# Side-chain changes in an antibody Fv designed against a stress-response A/B barrel protein

The target is a stress-response A/B barrel domain-containing protein from Hyphomicrobiales.

Target sequence: MIRHIVFFTAKDEAGIDQIVEGLSILTSIPYARRLEIALNRKSDQLGNDIDVVVYGEFDSESDLAAYKSHDLYREAIRRVRPLRELRLAADYEPSTDVHFAGTSGVGQIARPRRPPGRG

Starting Fv, numbered sequentially along each chain: VH: QVQLQQSGPRLVRPSQTLSLTCAISGDSLNKIFYVSSWIRQSPSRGLEWLGRTLGYFTTFNDYAVSVKSRITVNPDTSRNQFTLQLNSVTPEDTALYYCARTNTGNGYSVHHFEYWGQGTLVTVSS VL: QSALTQPASVSGSPGQSITISCTGTSSDVKNINYVSWYQQHPDKAPKVLLYENSKRPSGVSSRFSGSKSGNTASLTISGLQAEDQADYHCSSYEPSGLAVFGGGTKLTVL

Predicted complex (target, then binder):
Amino acid sequence: MIRHIVFFTAKDEAGIDQIVEGLSILTSIPYARRLEIALNRKSDQLGNDIDVVVYGEFDSESDLAAYKSHDLYREAIRRVRPLRELRLAADYEPSTDVHFAGTSGVGQIARPRRPPGRG
Amino acid sequence: QVQLQQSGPRLVRPSQTLSLTCAISGDSLNKIFYVSSWIRQSPSRGLEWLGRTLGYFTTFNDYAVSVKSRITVNPDTSRNQFTLQLNSVTPEDTALYYCARTNTGNGYSVHHFEYWGQGTLVTVSS
Amino acid sequence: QSALTQPASVSGSPGQSITISCTGTSSDVKNINYVSWYQQHPDKAPKVLLYENSKRPSGVSSRFSGSKSGNTASLTISGLQAEDQADYHCSSYEPSGLAVFGGGTKLTVL
């Protein structure tokens, strides 16, 4: 199971609905076990910069690759690129990306790489 | 209430084009996350999905391999309807034809055919 | 042939429970992730009973339930009634996006 998460920020707040409309065609692409487009609830106290979230679940790398190579995926990019400022993506397998090592009472956590601030 | 109303001829001669129309009431053809499909049913093949249009999104359509060379599904936004055209029909195309709509908002593979038209029995015969 | 296999017919008496199976073939369906079930009365369009394996749309009786184990989905009808006599179809999607239907099951209420 691969979890595919993409965050978007809009160049202009008025464009957020158009970003959702452009991304909506992603849910018509096959290969995803599940694919959702949602607005950020903006309820976190520490950071609320993200406007739109795409969440996908894929059984395999080949399914994710087929999804990304689909003509509708390219069309979604074409519609959204002029409207969005930031696009951040992460792909992970929940059971393999973070683990504790050692038994001395100190665990090791492999941290995901974080991009520099929004630029 | 969302309703799908089908229309079109019931008898078509071999080698001609089968044309059916599905009119949507109570909702918009262009509602986001919704896609429109044609499905047919025969005693020998059961229910068979033929193709879909993504009306409000784009001109992209997907068609079943068995009919891909002969089928066109077209949205008509001004009439809030979509059509099926199946060229070069043979008696094997005799079937009960349905239009249907589905919400893909949680991904394509999770969804079901939520709304169905009443069905149109099309006979292909000399 | 269909990528989803259903029994051609099943029967039961009023008040009984019956189960209809839907099994994916290994050659065309890698994994049945989500299955939908449709009821079709004579001369009527199919009507969705269950989606996402076990979810019921509003207005569908709780007598209809669904489950999935491995590559087989099941529709169970409890408290069988005469009006349940109909054809039942399962449906799923191949990874390429092709919707597939089972061959259908005729339920006879005795």

All structures and effects on binding described here are inferred by computation, not observed in experiments.

Step 1. VH N106W + VL Y34T changes an asparagine that pairs with the backbone of target Leu35 and a tyrosine that lies against target Arg33. The variant is predicted to bind worse, so the starting design is kept. VH Trp106 preserves the pairing and adds contact with target Glu36, while VL Thr34 has no stable partner. Threonine may be too short to reach the arginine, although neither change is tested alone.

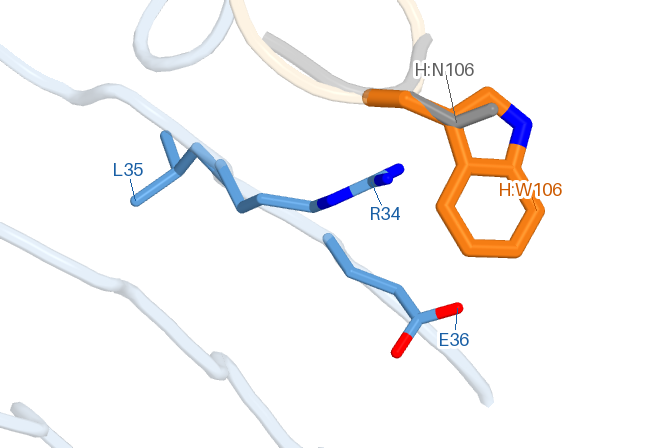
VH N106W near target Arg34, Leu35 and Glu36, with the old side chain gray, the new one orange and target residues blue. In every panel, a dashed line is a polar contact in that particular model; some don't hold up in repeat predictions, and the text doesn't count them.

Step 2. In VH I32P+F57V+F60Y, the old isoleucine grazes target Glu21 and Ser24. VH Phe57 contacts target Ile25 and bonds through its backbone to Arg79, and VH Phe60 rests on target Asp71, Leu72 and Glu75. The combination is expected to enhance affinity and becomes the best design so far. In a shifted pose, VH Pro32 meets target Glu21, VH Val57 meets target Ile25 and Glu75, and VH Tyr60 hydrogen-bonds to target His70. The added hydroxyl and the smaller valine may seat the loops better against the target's helices, but the credit cannot be divided.

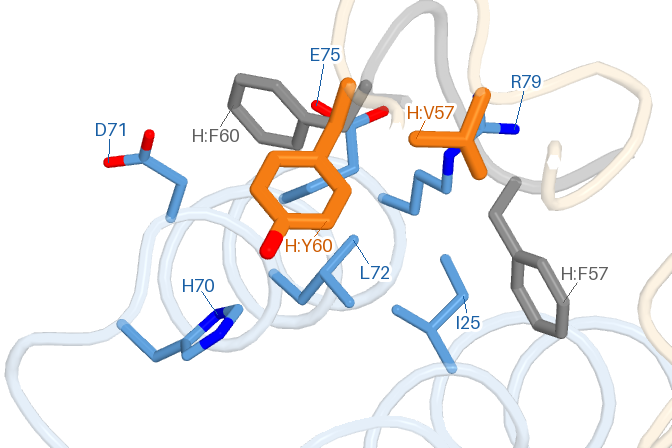
VH F57V+F60Y with target Ile25, His70, Asp71, Leu72, Glu75 and Arg79, the old binder superposed on the new pose.

Step 3. VH G107D + VL Y93E+S96M replaces a glycine whose backbone bonds to target Arg34 and Leu35, a tyrosine resting on target Pro30, and a serine that brushes the same proline. The result ranks far lower and is discarded. No reliable pose emerges, so contacts cannot explain the loss or assign it to one change.

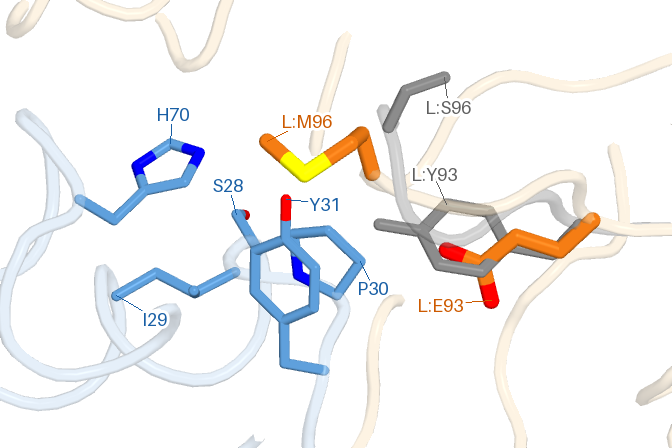
VL Y93E+S96M with target Ser28, Ile29, Pro30, Tyr31 and His70, the variant superposed on the earlier pose.

Step 4. VH T104R+Y108W alters two CDR-H3 residues: the threonine hydrogen-bonds to target Thr27 and touches Ser28, and the tyrosine lies along target Arg34. The pair is predicted to be highly damaging and is dropped. VH Arg104 bonds to target Thr27 and Ser28, and VH Trp108 to the backbone of target Leu35, while VH Gly107 loses its bond to target Arg34. These contacts do not account for so large a loss, though the extra bulk may strain the loop.

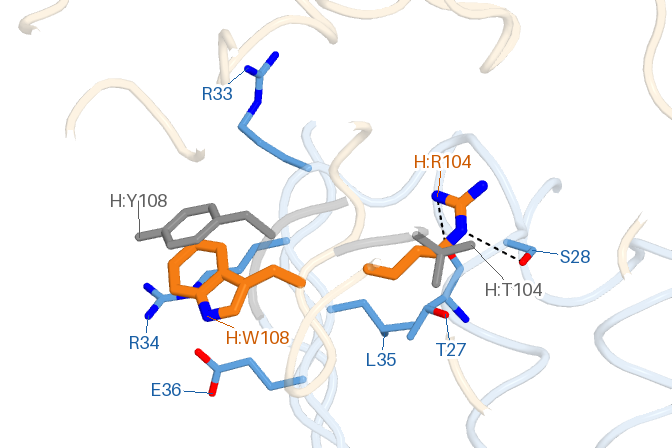
VH T104R+Y108W with target Thr27, Ser28, Arg33, Arg34, Leu35 and Glu36.

Step 5. VH N30Q+G107N changes an asparagine with no lasting target contact and the glycine bonded to target Arg34 and Leu35. Predicted binding is essentially unchanged, and the step 2 design stays. VH Gln30 also lacks a partner, and VH Asn107 keeps only the bond to target Leu35. That bond joins the two backbones, which may explain why it survives the addition of a side chain.

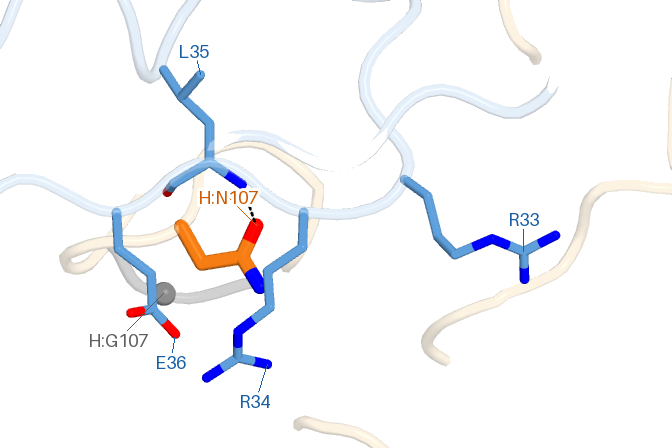
VH G107N with target Arg33, Arg34, Leu35 and Glu36.

Step 6. VL N31R+Y93F replaces an asparagine without a stable partner and the tyrosine on target Pro30. This variant is expected to be a stronger binder and is carried forward. Neither new residue holds a target contact. Elsewhere, VH Phe33 gains contact with target Val20 and the VH Thr104 backbone bonds to target Thr27, while some other CDR-H3 bonds lapse. The benefit may therefore be indirect, and it cannot be traced to either change.

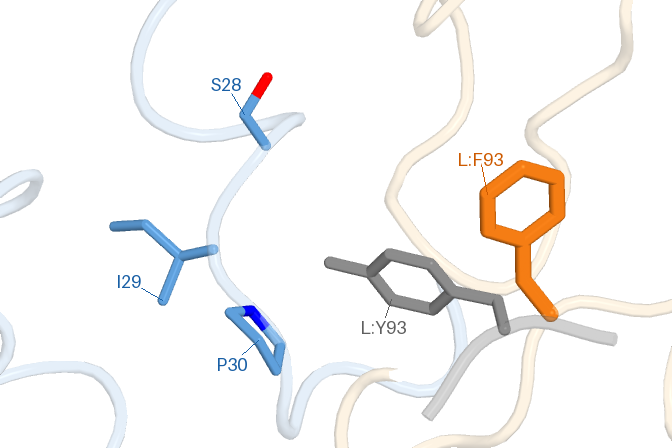
VL Y93F with target Ser28, Ile29 and Pro30.

Step 7. VH T104N + VL I32Y changes the threonine that bonds to target Thr27 through both backbone and side chain, and an isoleucine with no persistent contact. The pair is expected to reduce affinity and is not kept. VH Asn104 still touches target Thr27 but bonds to Ser28 instead, and VL Tyr32 only skims target Ala32. VH Asn106 and Tyr108 lose their backbone bonds to target Leu35 and Thr27, suggesting a less well seated CDR-H3.

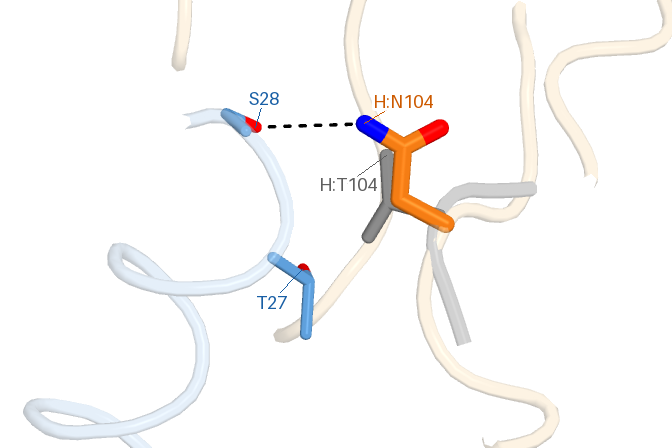
VH T104N with target Thr27 and Ser28.

Step 8. VH S109N replaces a serine that touches target Arg33 and hydrogen-bonds to its backbone. The change is predicted to be advantageous and joins the best design so far. VH Asn109 lies against target Pro30 instead, and VH Thr104 gains a bond to the backbone of target Thr27. The larger amide side chain may help settle CDR-H3 on this stretch of the target, outweighing the bond given up.

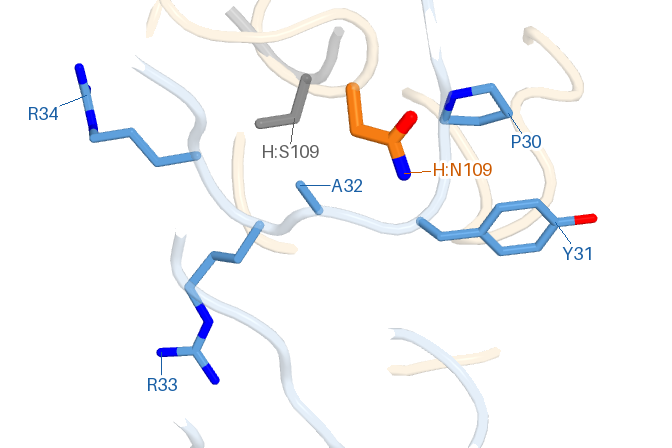
VH S109N with target Pro30, Tyr31, Ala32, Arg33 and Arg34.

Step 9. VL Y34H exchanges the CDR-L1 tyrosine that lies against target Arg33. The variant is predicted to bind much worse and is set aside. VL His34 scarcely reaches the arginine, and the VH Thr104 backbone loses its bond to target Thr27. Tyrosine probably offers arginine a broad, electron-rich face that the smaller, more polar imidazole cannot match.

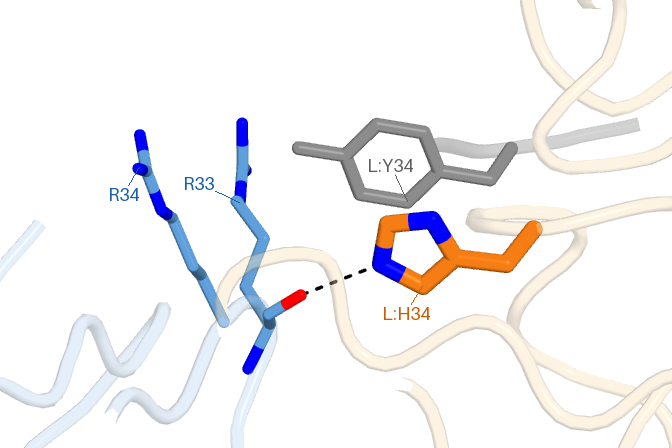
VL Y34H with target Arg33 and Arg34.

Step 10. VL I32Y is made alone, at an isoleucine with no stable target contact. It ranks lower, so isoleucine stays. The tyrosine finds no partner either, but the pose moves and VH Thr104 loses some of its bonding to target Thr27. A bulky ring here may reshape CDR-L1 and disturb the interface indirectly.

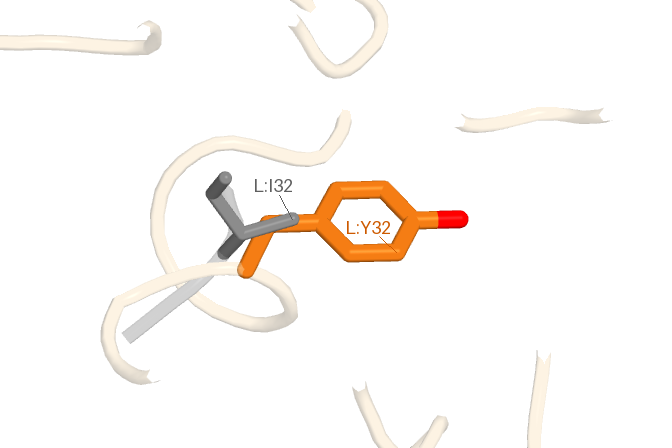
VL I32Y, the old binder superposed on the new pose, with no target residue near enough to draw.

Step 11. VH T104N, now on its own, replaces the threonine bonded to both the backbone and the side chain of target Thr27. A weaker binder is expected, and the change is rejected. VH Asn104 still touches that residue and bonds to it through its own backbone, but its side chain turns to target Ser28. Threonine's short, branched shape probably places its hydroxyl where the longer amide cannot substitute.

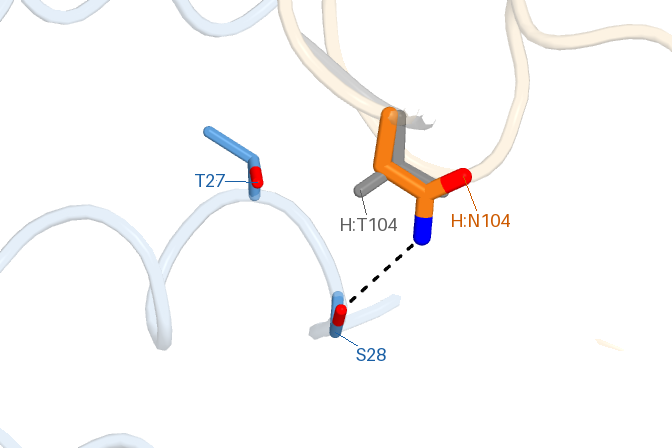
VH T104N beside target Thr27 and Ser28.

Step 12. VH L54I + VL I32Y+Y34H changes a leucine touching target Ser28 and Leu72, the unpartnered isoleucine, and the tyrosine on target Arg33. The set is predicted to be damaging and is not adopted. VH Ile54 retains only target Leu72, while VL Tyr32 and His34 merely graze target Tyr31 and Arg33, respectively. Both VL changes rank lower alone, so the effect of VH L54I is unresolved.

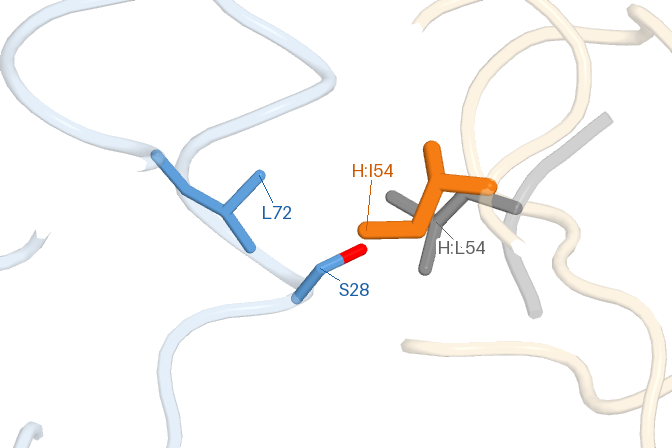
VH L54I with target Ser28 and Leu72.

Step 13. VH Y108R + VL Y34H replaces two tyrosines. The first pairs with the backbone of target Thr27 and covers Ser28 and Pro30, and the second contacts target Arg33. The changes are expected to reduce affinity sharply and are discarded. VH Arg108 only brushes target Arg33, Arg34 and Leu35, and VL His34 holds no contact. The new positive charge may be unwelcome near those arginines, but VL Y34H alone already gives a large predicted loss.

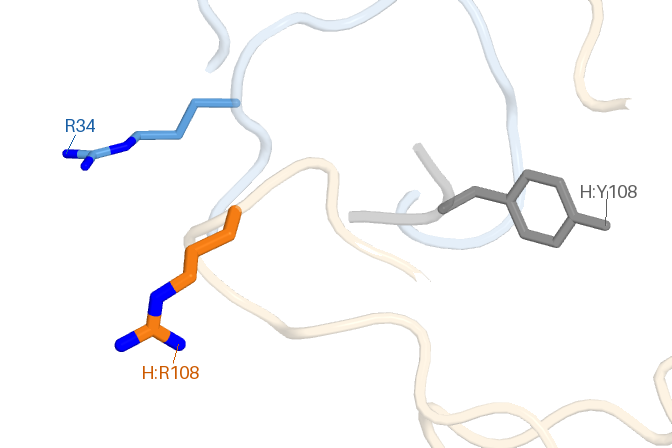
VH Y108R with target Arg34, the old binder superposed on the new pose.

Step 14. VH Y108R + VL I32Y changes the same tyrosine over target Thr27, Ser28 and Pro30, along with the isoleucine that lacks a partner. The variant ranks far lower than the best design so far, which is retained. VH Arg108 makes only glancing contact with target Arg34 and Leu35, and VL Tyr32 has no stable contact. The loss exceeds that of VL I32Y alone, which implicates the arginine, probably through lost aromatic packing and charge repulsion.

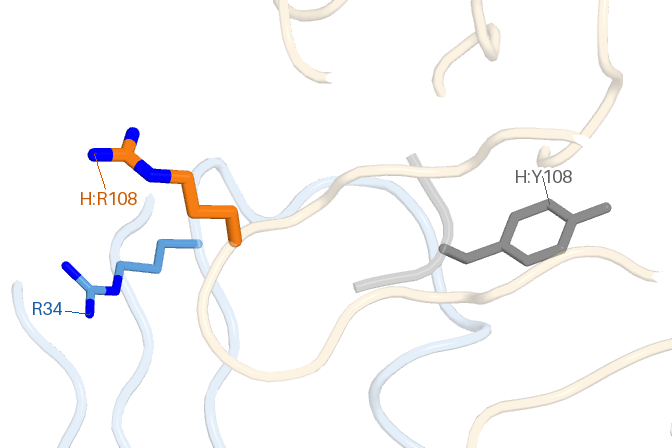
VH Y108R near target Arg34, with the old binder overlaid on the new pose.

Step 15. VH T104N + VL S96D replaces the threonine bonded to target Thr27 and a serine resting on target Tyr31. The variant is predicted to bind worse and is not kept. The VH Asn104 side chain again bonds to target Ser28, and VL Asp96 hardly meets target Pro30 and Tyr31. VH T104N could explain the result by itself, leaving the aspartate's role uncertain.

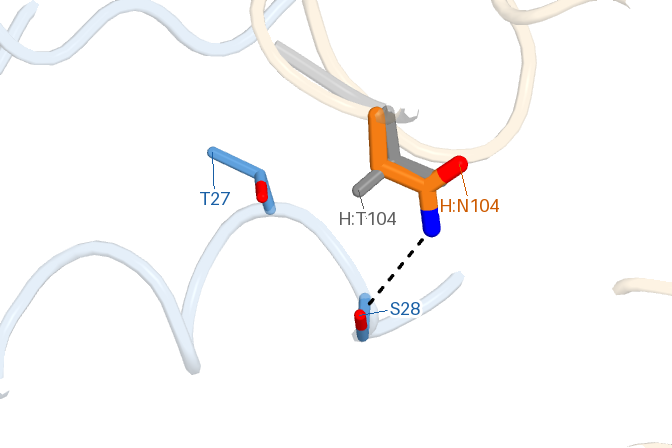
VH T104N next to target Thr27 and Ser28.

The overall best design is that of step 8, which carries VH I32P+F57V+F60Y+S109N and VL N31R+Y93F. It is predicted to bind far better than the starting Fv, and its interface is modelled with confidence.

Final sequence: VH: QVQLQQSGPRLVRPSQTLSLTCAISGDSLNKPFYVSSWIRQSPSRGLEWLGRTLGYVTTYNDYAVSVKSRITVNPDTSRNQFTLQLNSVTPEDTALYYCARTNTGNGYNVHHFEYWGQGTLVTVSS VL: QSALTQPASVSGSPGQSITISCTGTSSDVKRINYVSWYQQHPDKAPKVLLYENSKRPSGVSSRFSGSKSGNTASLTISGLQAEDQADYHCSSFEPSGLAVFGGGTKLTVL

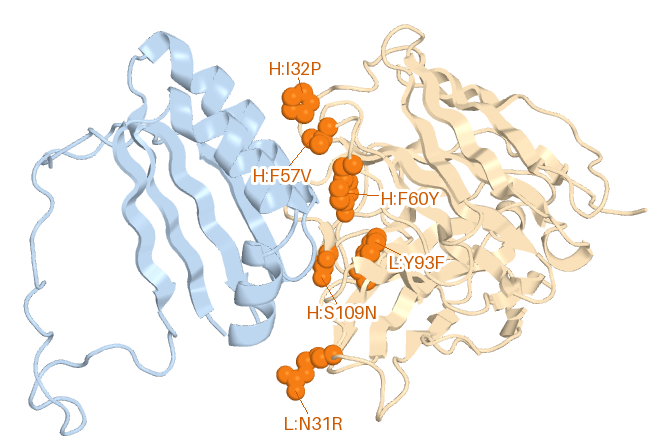
The final complex, with the target pale blue, the binder pale orange and side chains that differ from the start as orange spheres.

The predictions favor a binder whose CDR-H3 follows the target from Thr27 to Leu35. VH position 104 is best served by threonine, whose compact hydroxyl side chain bonds to target Thr27. VH Asn106 and Gly107 pair with the backbone of target Leu35, and asparagine appears tolerated in place of the glycine. The ring of VH Tyr108 covers target Ser28 and Pro30, and asparagine is preferred to serine at VH 109. In VL, Tyr34 supplies a broad aromatic face for target Arg33.

On and beside the target's helices, the favored side chains are mostly hydrophobic. VH Phe33 covers target Val20, Ser24 and Thr27, while VH Leu54, Tyr56, Val57 and Tyr60 gather around target Ile25 and Leu72, with a hydrogen bond to target His70. VH Pro32, Val57 and Tyr60 are supported only as a group, as are VL Arg31 and Phe93.

The predictions disfavor asparagine at VH 104, arginine at VH 108, the bulky pair VH T104R+Y108W, the combination VH G107D + VL Y93E+S96M, and smaller polar residues at VL 34. They also disfavor tyrosine at VL 32, even though that position makes no stable contact with the target.